# Fitting a minibinder to an ascorbate-specific EIIA protein

Let's begin with the surface the binder covers. Our target is the ascorbate-specific PTS system EIIA component from Anaerococcus. It offers a helix with exposed nonpolar side chains and, alongside it, loops bearing leucine, isoleucine and tyrosine. Charged residues dot this patch, and a helical binder of 70 residues lies across it.

Here is the target: MISEIIEKGLFDFYDKIDTWQDAIIKSCNKLVEKDIVDDSYAKQVIETVEKYGPYIVLIPGVAMPHCQECADGVKDTAVAFMKVENPVVFDENDRDKDAKIFFTIASENNEKHLENIAQLSDILCDEEIVEAFNQAKNVDDLIKISKKYNI

And here is the starting binder: GKFTREEVLELAKQAMEDPEAFKKEAMELMKEVKNAEESMKKRLKESLELVGKIGIPGAVLTFAQLKKKQ

Predicted structure:
């Protein structure tokens, strides 16, 4: 997963993003630039979070922006990475919904969607790996993480 | 980890095929696991309360974490 993100240039780094809506938009930027999704994808994710709350924060500190399977405007399957040094606040009343790490998922179908979730479990269920991403500041750090953990 | 990528994939497939059965199994797991943090159980409950299949990714991940503590 991570080696592919690096190879395809599907990564970004920010110091601060003022709102979670803008964080979702920015988390999709590389997917839009590579024609993996269109501009409507981020809007669909934002609308779902506004309706149902921050379901995309899968563990404290980590968000996975995504739509349900077969979302409009998905042209390919890929994962993008974004790191924000200052935590993005999704819920003012719940610090477990803050996020610094964003894995943005575009999936052409349900099978590929579930495969991406399963691949992310190798990362999200390992506290050492999550902490390595919390400390990452640039692509060289991502390269080191990818080699060290074979991801 | 004890919960392999393949096991997470199978759990996710089962959860998508029969969400109500998965929800029931997840609630039983929360009752059985004594050493899990309250925040982890709260996160699973929140994910299970979401409409449709929206909460399944978070619920599957948290279920896997709780199972590891069983």
């Amino acid at each position: 997963m991570i080696s592919e993100i690096i190879e395809k240039g599907l990564f970004d780094f920010y110091d601060k993003i003022d709102t979670w809506q803008d964080a979702i938009i920015k988390s999709c930027n590389k997917l839009v630039e590579k024609d993996i999704v269109d501009d409507s994808y981020a809007k669909q994710v934002i609308e779902t979070v506004e309706k149902y709350g921050p379901y995309i924060v899968l563990i404290p500190g980590v968000a996975m922006p995504h739509c349900q399977e077969c979302a409009d405007g998905v042209k390919d399957t890929a994962v993008a990475f974004m790191k924000v040094e200052n935590p993005v606040v999704f819920d003012e009343n719940d610090r477990d919904k803050d996020a610094k790490i964003f894995f943005t998922i575009a999936s052409e179908n349900n099978e590929k969607h579930l495969e991406n979730i399963a691949q992310l479990s190798d990362i999200l269920c390992d506290e050492e790996i999550v902490e390595a991403f919390n400390q990452a500041k640039n692509v060289d750090d991502l390269i080191k993480i990818s080699k060290k953990y074979n991801i | 980890g004890k919960f392999t990528r393949e096991e997470v994939l199978e759990l996710a497939k089962q959860a998508m095929e029969d969400p109500e059965a998965f929800k029931k199994e997840a609630m039983e797991l929360m009752k059985e696991v004594k050493n899990a943090e309250e925040s982890m159980k709260k996160r699973l409950k929140e994910s299970l309360e979401l409409v449709g299949k929206i909460g399944i990714p978070g619920a599957v991940l948290t279920f896997a974490q709780l199972k590891k503590k069983q």

Every structure and outcome we'll discuss is a computed prediction, with no laboratory measurement behind it. Each mutant is built on the running best and compared with it, beginning with the starting binder.

## A12I + I54W

Binder A12, in helix 1, only grazes target L114, while the binder's loop residue I54 rests against target Y52, Y55 and Q68. With both enlarged, the mutant ranks worse. It cannot be placed reliably on the target, so we have no contacts to tell us which swap is responsible.

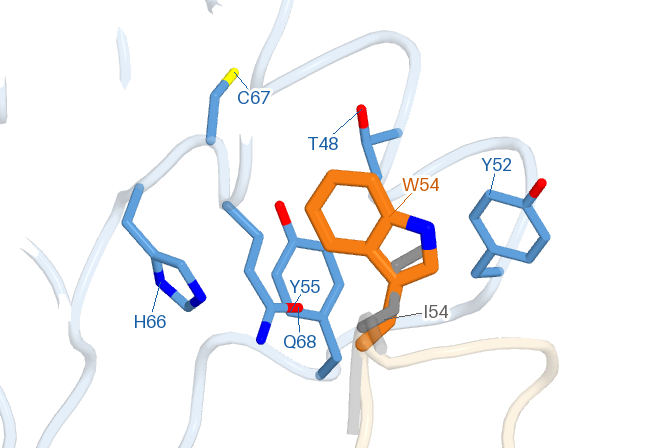
I54W, with the old side chain in gray, the new one in orange, and target residues including Y52, Y55 and Q68 in blue. Only one of the repeated predictions is pictured each time, with dashes for its possible hydrogen bonds; the discussion ignores those that don't recur across predictions.

## R43L

In binder helix 3, R43 lies against target I59 and P60. Make it leucine, and predicted binding is weaker. Leucine keeps both neighbors and also reaches target K97. Perhaps arginine's positive charge matters near the target's acidic D94 and D96.

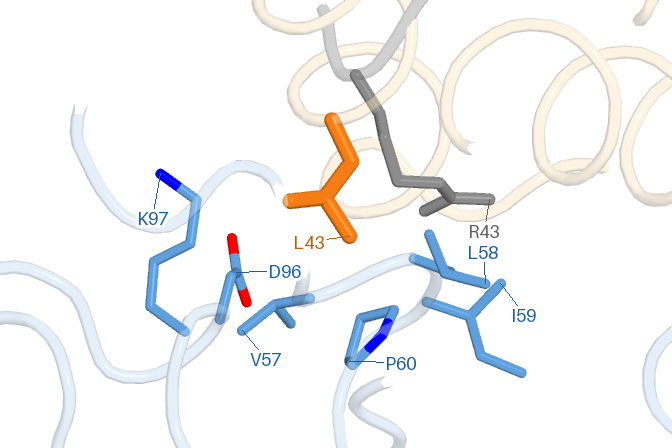
R43L beside target I59, P60, D96 and K97.

## Q65Y

Now to binder helix 4, where Q65 brushes target I59, L124 and C125. Tyrosine here is predicted to be neutral. It settles against C125 and hydrogen-bonds to target E127, but binder L61 loses touch with target L124, so the gains and losses may cancel.

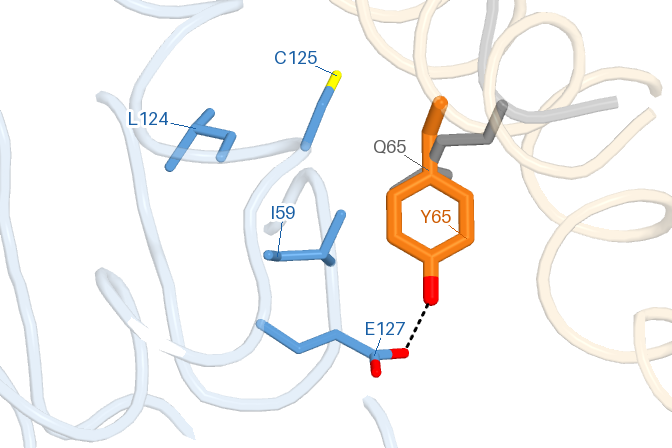
Q65Y near target L124, C125 and E127.

## P57H + Q65W

Binder P57, also in helix 4, touches target M64 and I117. It becomes histidine, while the lightly engaged Q65 becomes tryptophan. The ranking hardly moves, and we stay with the starting binder. H57 meets target H66 and I117 and hydrogen-bonds to H113, and W65 leans on target C125. New contacts, it seems, need not bring a net gain.

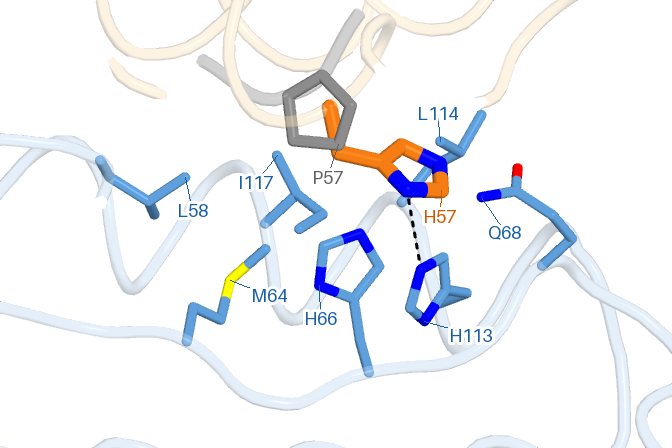
P57H among target M64, H66, H113 and I117.

## P57A

Take that same proline, next to target M64 and I117, and swap it for alanine. This mutant ranks better and becomes the running best. A57 touches target H66 and I117, and binder L61 trades target L124 for I117. Alanine is small and favors helices, which may let helix 4 sit more comfortably.

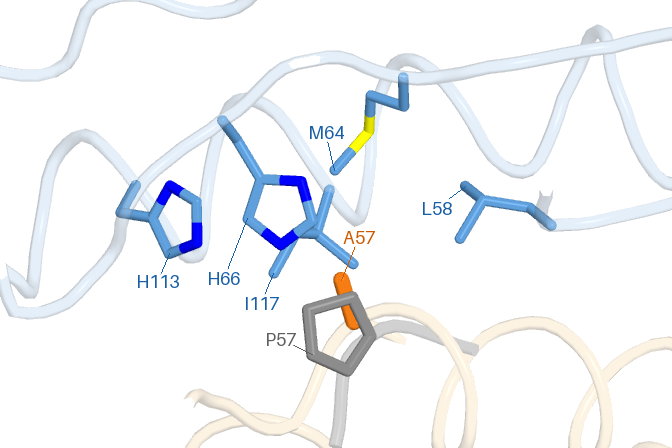
P57A with target M64, H66 and I117.

## A12S + K13M

In the running best, binder A12 and K13 both contact target L114. Swapping them for serine and methionine is predicted to be deleterious. S12 keeps its contact, M13 scarcely reaches L114, and binder L9 loses target A118. Serine's polarity or the loss of lysine could be responsible, but we cannot separate them.

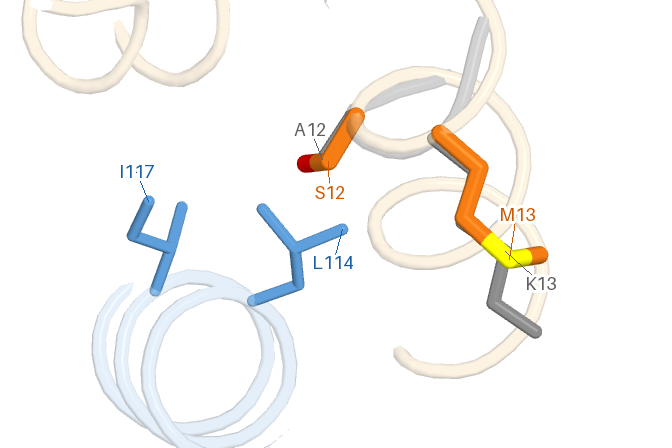
A12S + K13M opposite target L114 and I117.

## K53D + I54D

In the binder's loop, K53 touches target Y52, and I54 nestles against target T48, Y52 and Y55. What if both become aspartate? Predicted binding is far weaker.

D53 shifts to target Q68. D54 keeps Y55 and hydrogen-bonds to the Q68 backbone, but sits close to the target's negatively charged E69. Farther off, binder R5 loses its salt bridge to target D122. Repulsion and lost nonpolar packing probably both contribute.

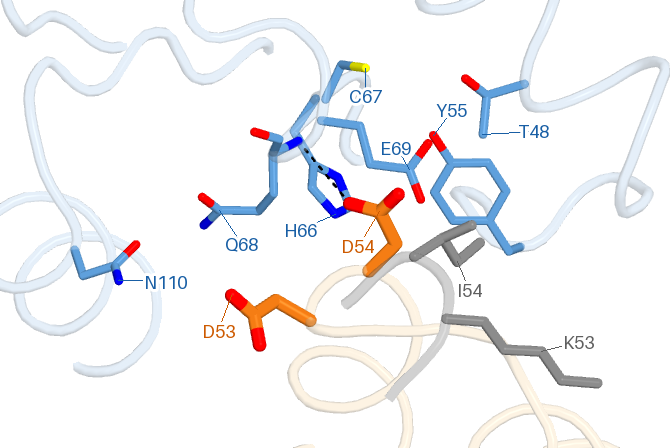
K53D + I54D near target T48, Y55, Q68 and E69.

## V8I

Back in binder helix 1, V8 faces target A118 and S121, and isoleucine lengthens it by one carbon. The swap is predicted to stabilize the complex, so it joins P57A in the running best. I8 keeps both contacts and extends to target D122, while binder A57 picks up target L58 and M64. The extra carbon plausibly fills spare room between the helices.

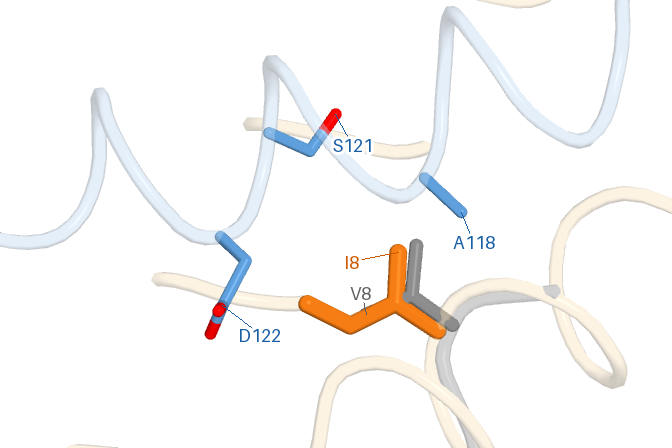
V8I against target A118, S121 and D122.

## T62N

Binder T62, in helix 4, makes only glancing contact with target L58. With asparagine there, predicted binding is essentially unchanged, and the swap is left behind. N62 hydrogen-bonds to the L58 backbone, which may simply replace a bond to water.

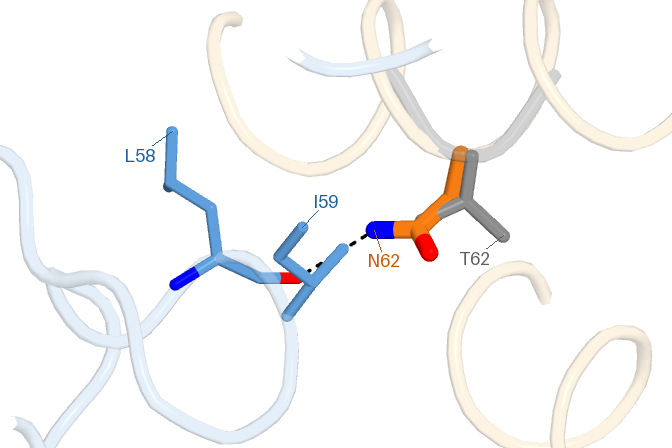
T62N beside target L58 and I59.

## M16Q

M16, in binder helix 1, lies against target N110 and L114. Glutamine has a similar length but a polar tip. This mutant ranks about level with the running best, which stays as it is. Q16 still touches L114 and now hydrogen-bonds to N110, apparently an even exchange.

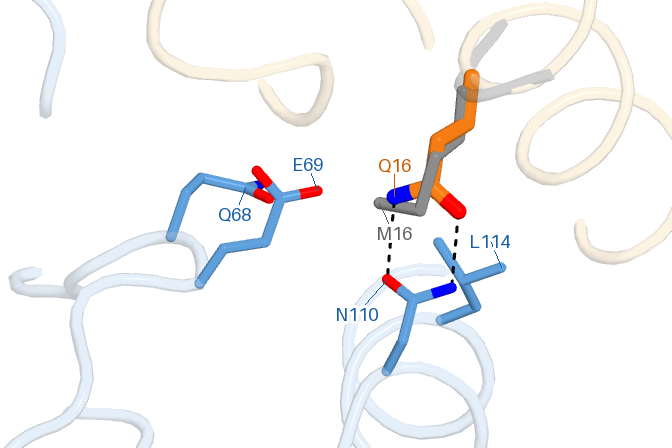
M16Q with target N110 and L114.

## R43L + L61W

Here binder R43, next to target I59 and P60, becomes leucine again. Binder L61, surrounded by target L58, I59, S121 and L124, becomes tryptophan. The pair ranks far worse and yields no trustworthy arrangement of the complex. R43L was already unfavorable in an earlier background, and a bulky ring at 61 may add crowding.

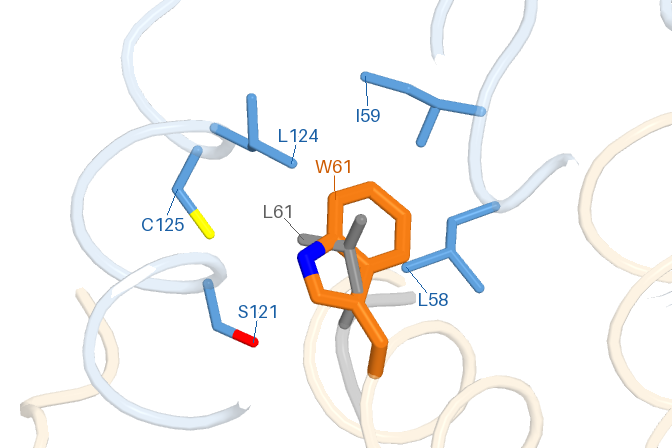
L61W among target L58, I59, S121 and L124.

## A57I

Binder A57 now sits against target L58, M64 and I117. Put isoleucine into this nonpolar setting, and the mutant is expected to be a much weaker binder. Its placement is too uncertain to read contacts from. Size alone is an unlikely explanation, since histidine was tolerated alongside Q65W. Isoleucine branches right next to the backbone, where space may be tight.

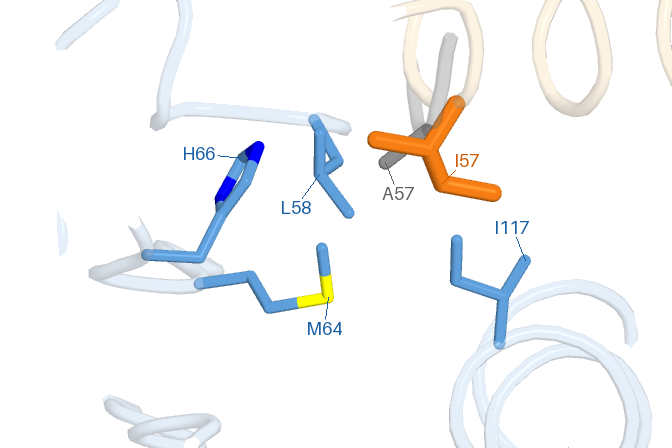
A57I amid target L58, M64, H66 and I117.

## K13W + G55H

Binder K13 now just skims target L114, as the binder's loop residue G55 does target Q68. Giving both aromatic side chains is predicted to destabilize the complex severely. No dependable pose emerges to explain why. Glycine permits backbone turns that other residues resist, so the loop may suffer, though the tryptophan could also be at fault.

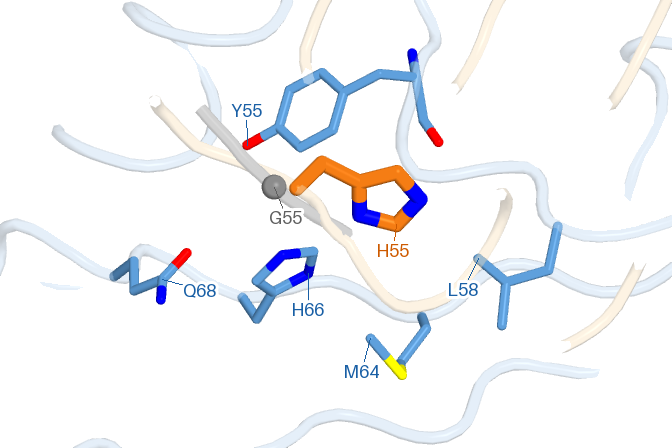
G55H near target Y55, H66 and Q68.

## L9D

L9, in binder helix 1, covers target L114, E115 and A118. Aspartate in its place ranks far worse. Only the A118 contact survives at this position. The likely trouble is that a short, charged side chain cannot cover L114 and is costly to pull out of water.

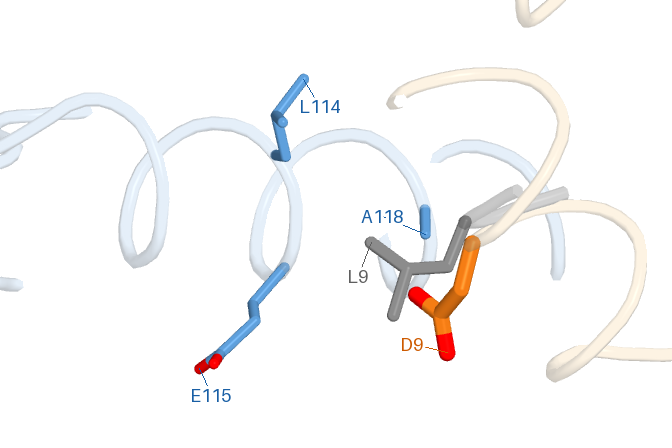
L9D facing target L114, E115 and A118.

## R5H + R43Y

Binder R5 stretches along target A118, Q119 and D122, and binder R43 sits by target I59 and P60. With histidine and tyrosine in their places, predicted binding is weaker.

Y43 spreads over target V57 through P60 and hydrogen-bonds to the D96 backbone. But H5 no longer reaches D122, and binder I8 loses target S121 and D122. Looser packing of helix 1, or the loss of positive charge, may outweigh the gains.

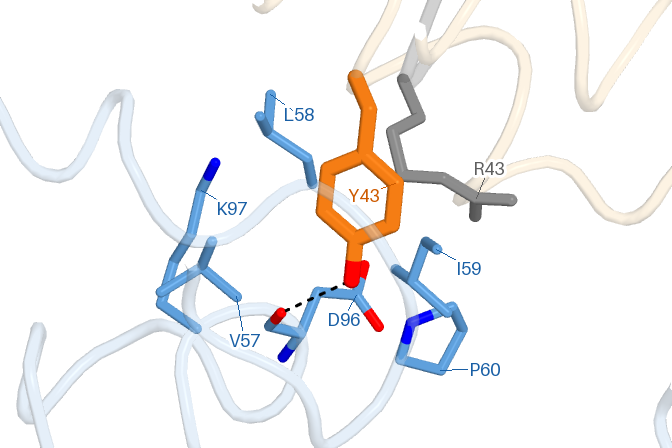
R43Y with target V57, L58, I59, P60 and D96.

## R43I

We stay with binder R43, against target I59 and P60, and change it to isoleucine. This is predicted to be strongly deleterious. I43 keeps those neighbors and adds target L58, yet binder L50, I56 and A57 lose target Y55, I117 and L58, respectively. Besides removing a charge, the branched side chain may shift how the binder sits.

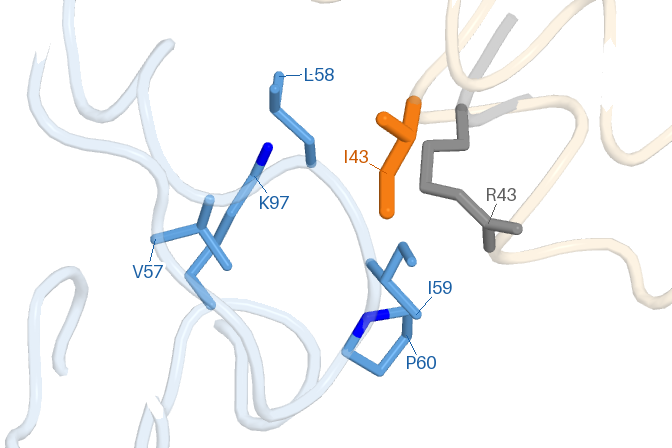
R43I beside target L58, I59 and P60.

## L61Y

Now binder L61 changes on its own, putting tyrosine among target L58, I59, S121 and L124. The mutant is expected to be a far weaker binder. Notice that Y61 makes extensive contact, including hydrogen bonds to the backbone of target I117 and S121. Meanwhile, binder R5 and I8 lose target D122, and binder L9 loses target E115. Accommodating the ring may displace helix 1.

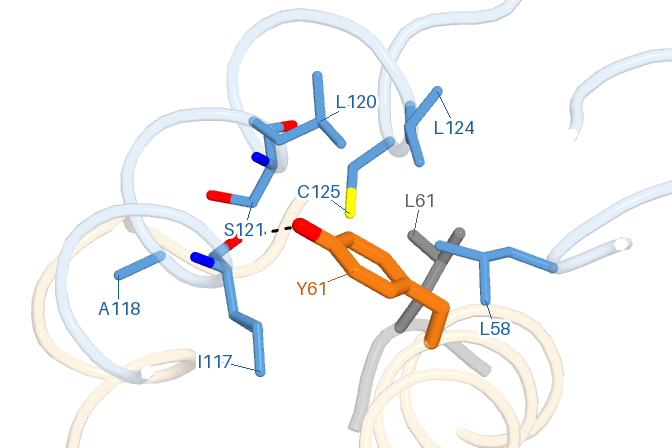
L61Y among target L58, I117, L120, S121 and L124.

## R43K + L50V

Both of these swaps are in binder helix 3. R43, by target I59 and P60, becomes lysine, and L50, on target Y55, becomes valine. Together they rank far worse. K43 touches target L58 instead, and V50 has no lasting contact with the target. Shorter reach at either position could be the cause, and keeping the positive charge is not enough for this pair.

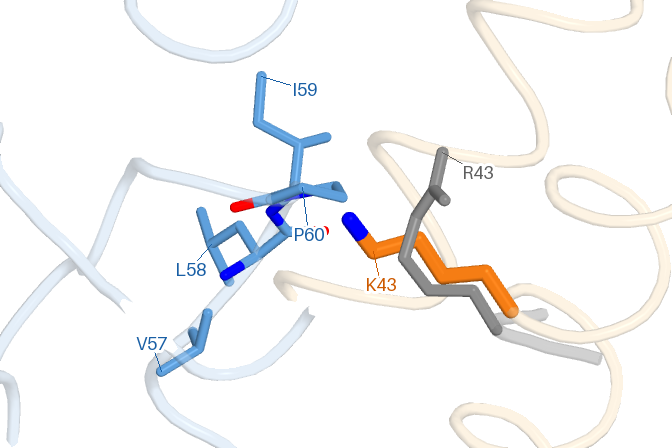
R43K near target L58, I59 and P60.

## F3M + M16Q

Binder F3, in a loop near the start of the chain, hardly meets target D122. It becomes methionine, while binder M16, against target N110 and L114, again becomes glutamine. The pair is predicted to be beneficial, and both swaps enter the running best.

Q16 hydrogen-bonds to N110 and touches L114 as before, and binder K68 gains a hydrogen bond to the backbone of target C125. Since M16Q alone was neutral, we suspect F3M or the combination. M3 still only grazes D122, however, so its contacts do not explain the gain.

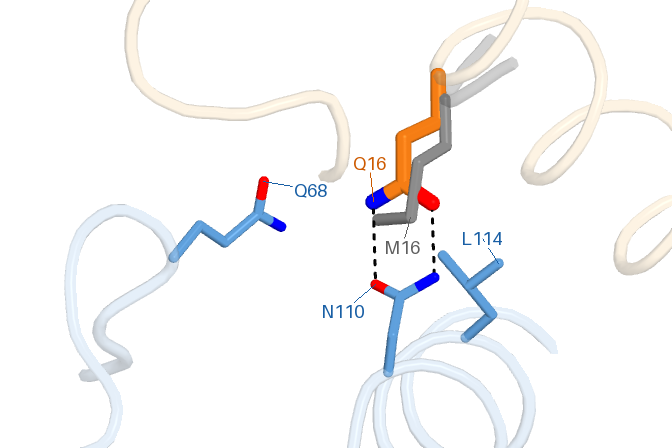
M16Q beside target Q68, N110 and L114.

## F3M + V8I + M16Q + P57A

These swaps make up the best design overall. It ranks far better than the start, and its interface is predicted with confidence.

Here is its sequence: GKMTREEILELAKQAQEDPEAFKKEAMELMKEVKNAEESMKKRLKESLELVGKIGIAGAVLTFAQLKKKQ

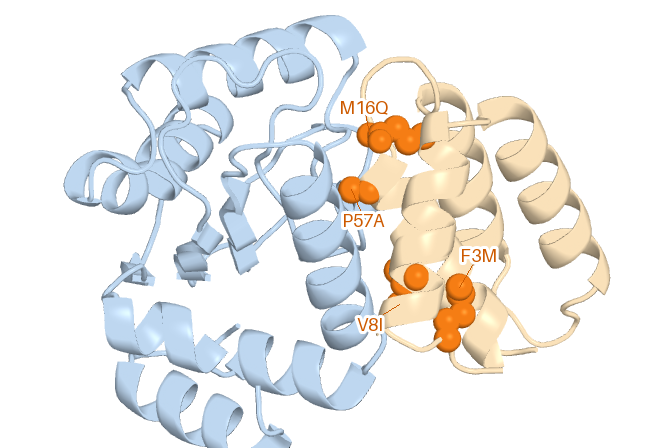
The whole final complex, with the target in pale blue, the binder in pale orange, and the side chains of F3M + V8I + M16Q + P57A as orange spheres.

So what does this target want? Along its helix, from L114 to D122, the predictions favor nonpolar packing from binder I8 and L9, flanked by R5 and by methionine or glutamine at 16. Around target L58, I117 and S121, they favor alanine at binder position 57 and leucine at 61. Binder L50 and I54 supply aliphatic cover for the target's tyrosines, although neither was changed alone. Beside target I59 and P60, no mutant lacking binder R43 matches the design that keeps it.

The predictions argue against aspartate at binder position 9, an acidic pair at 53 and 54, isoleucine at 57, aromatic rings at 61, and leucine or isoleucine at 43. Positions 62 and 65 tolerate the swaps tried, but extra hydrogen bonds there bring no clear gain. Above all, the predictions favor side chains that fit their own spot while leaving the rest of the interface in place.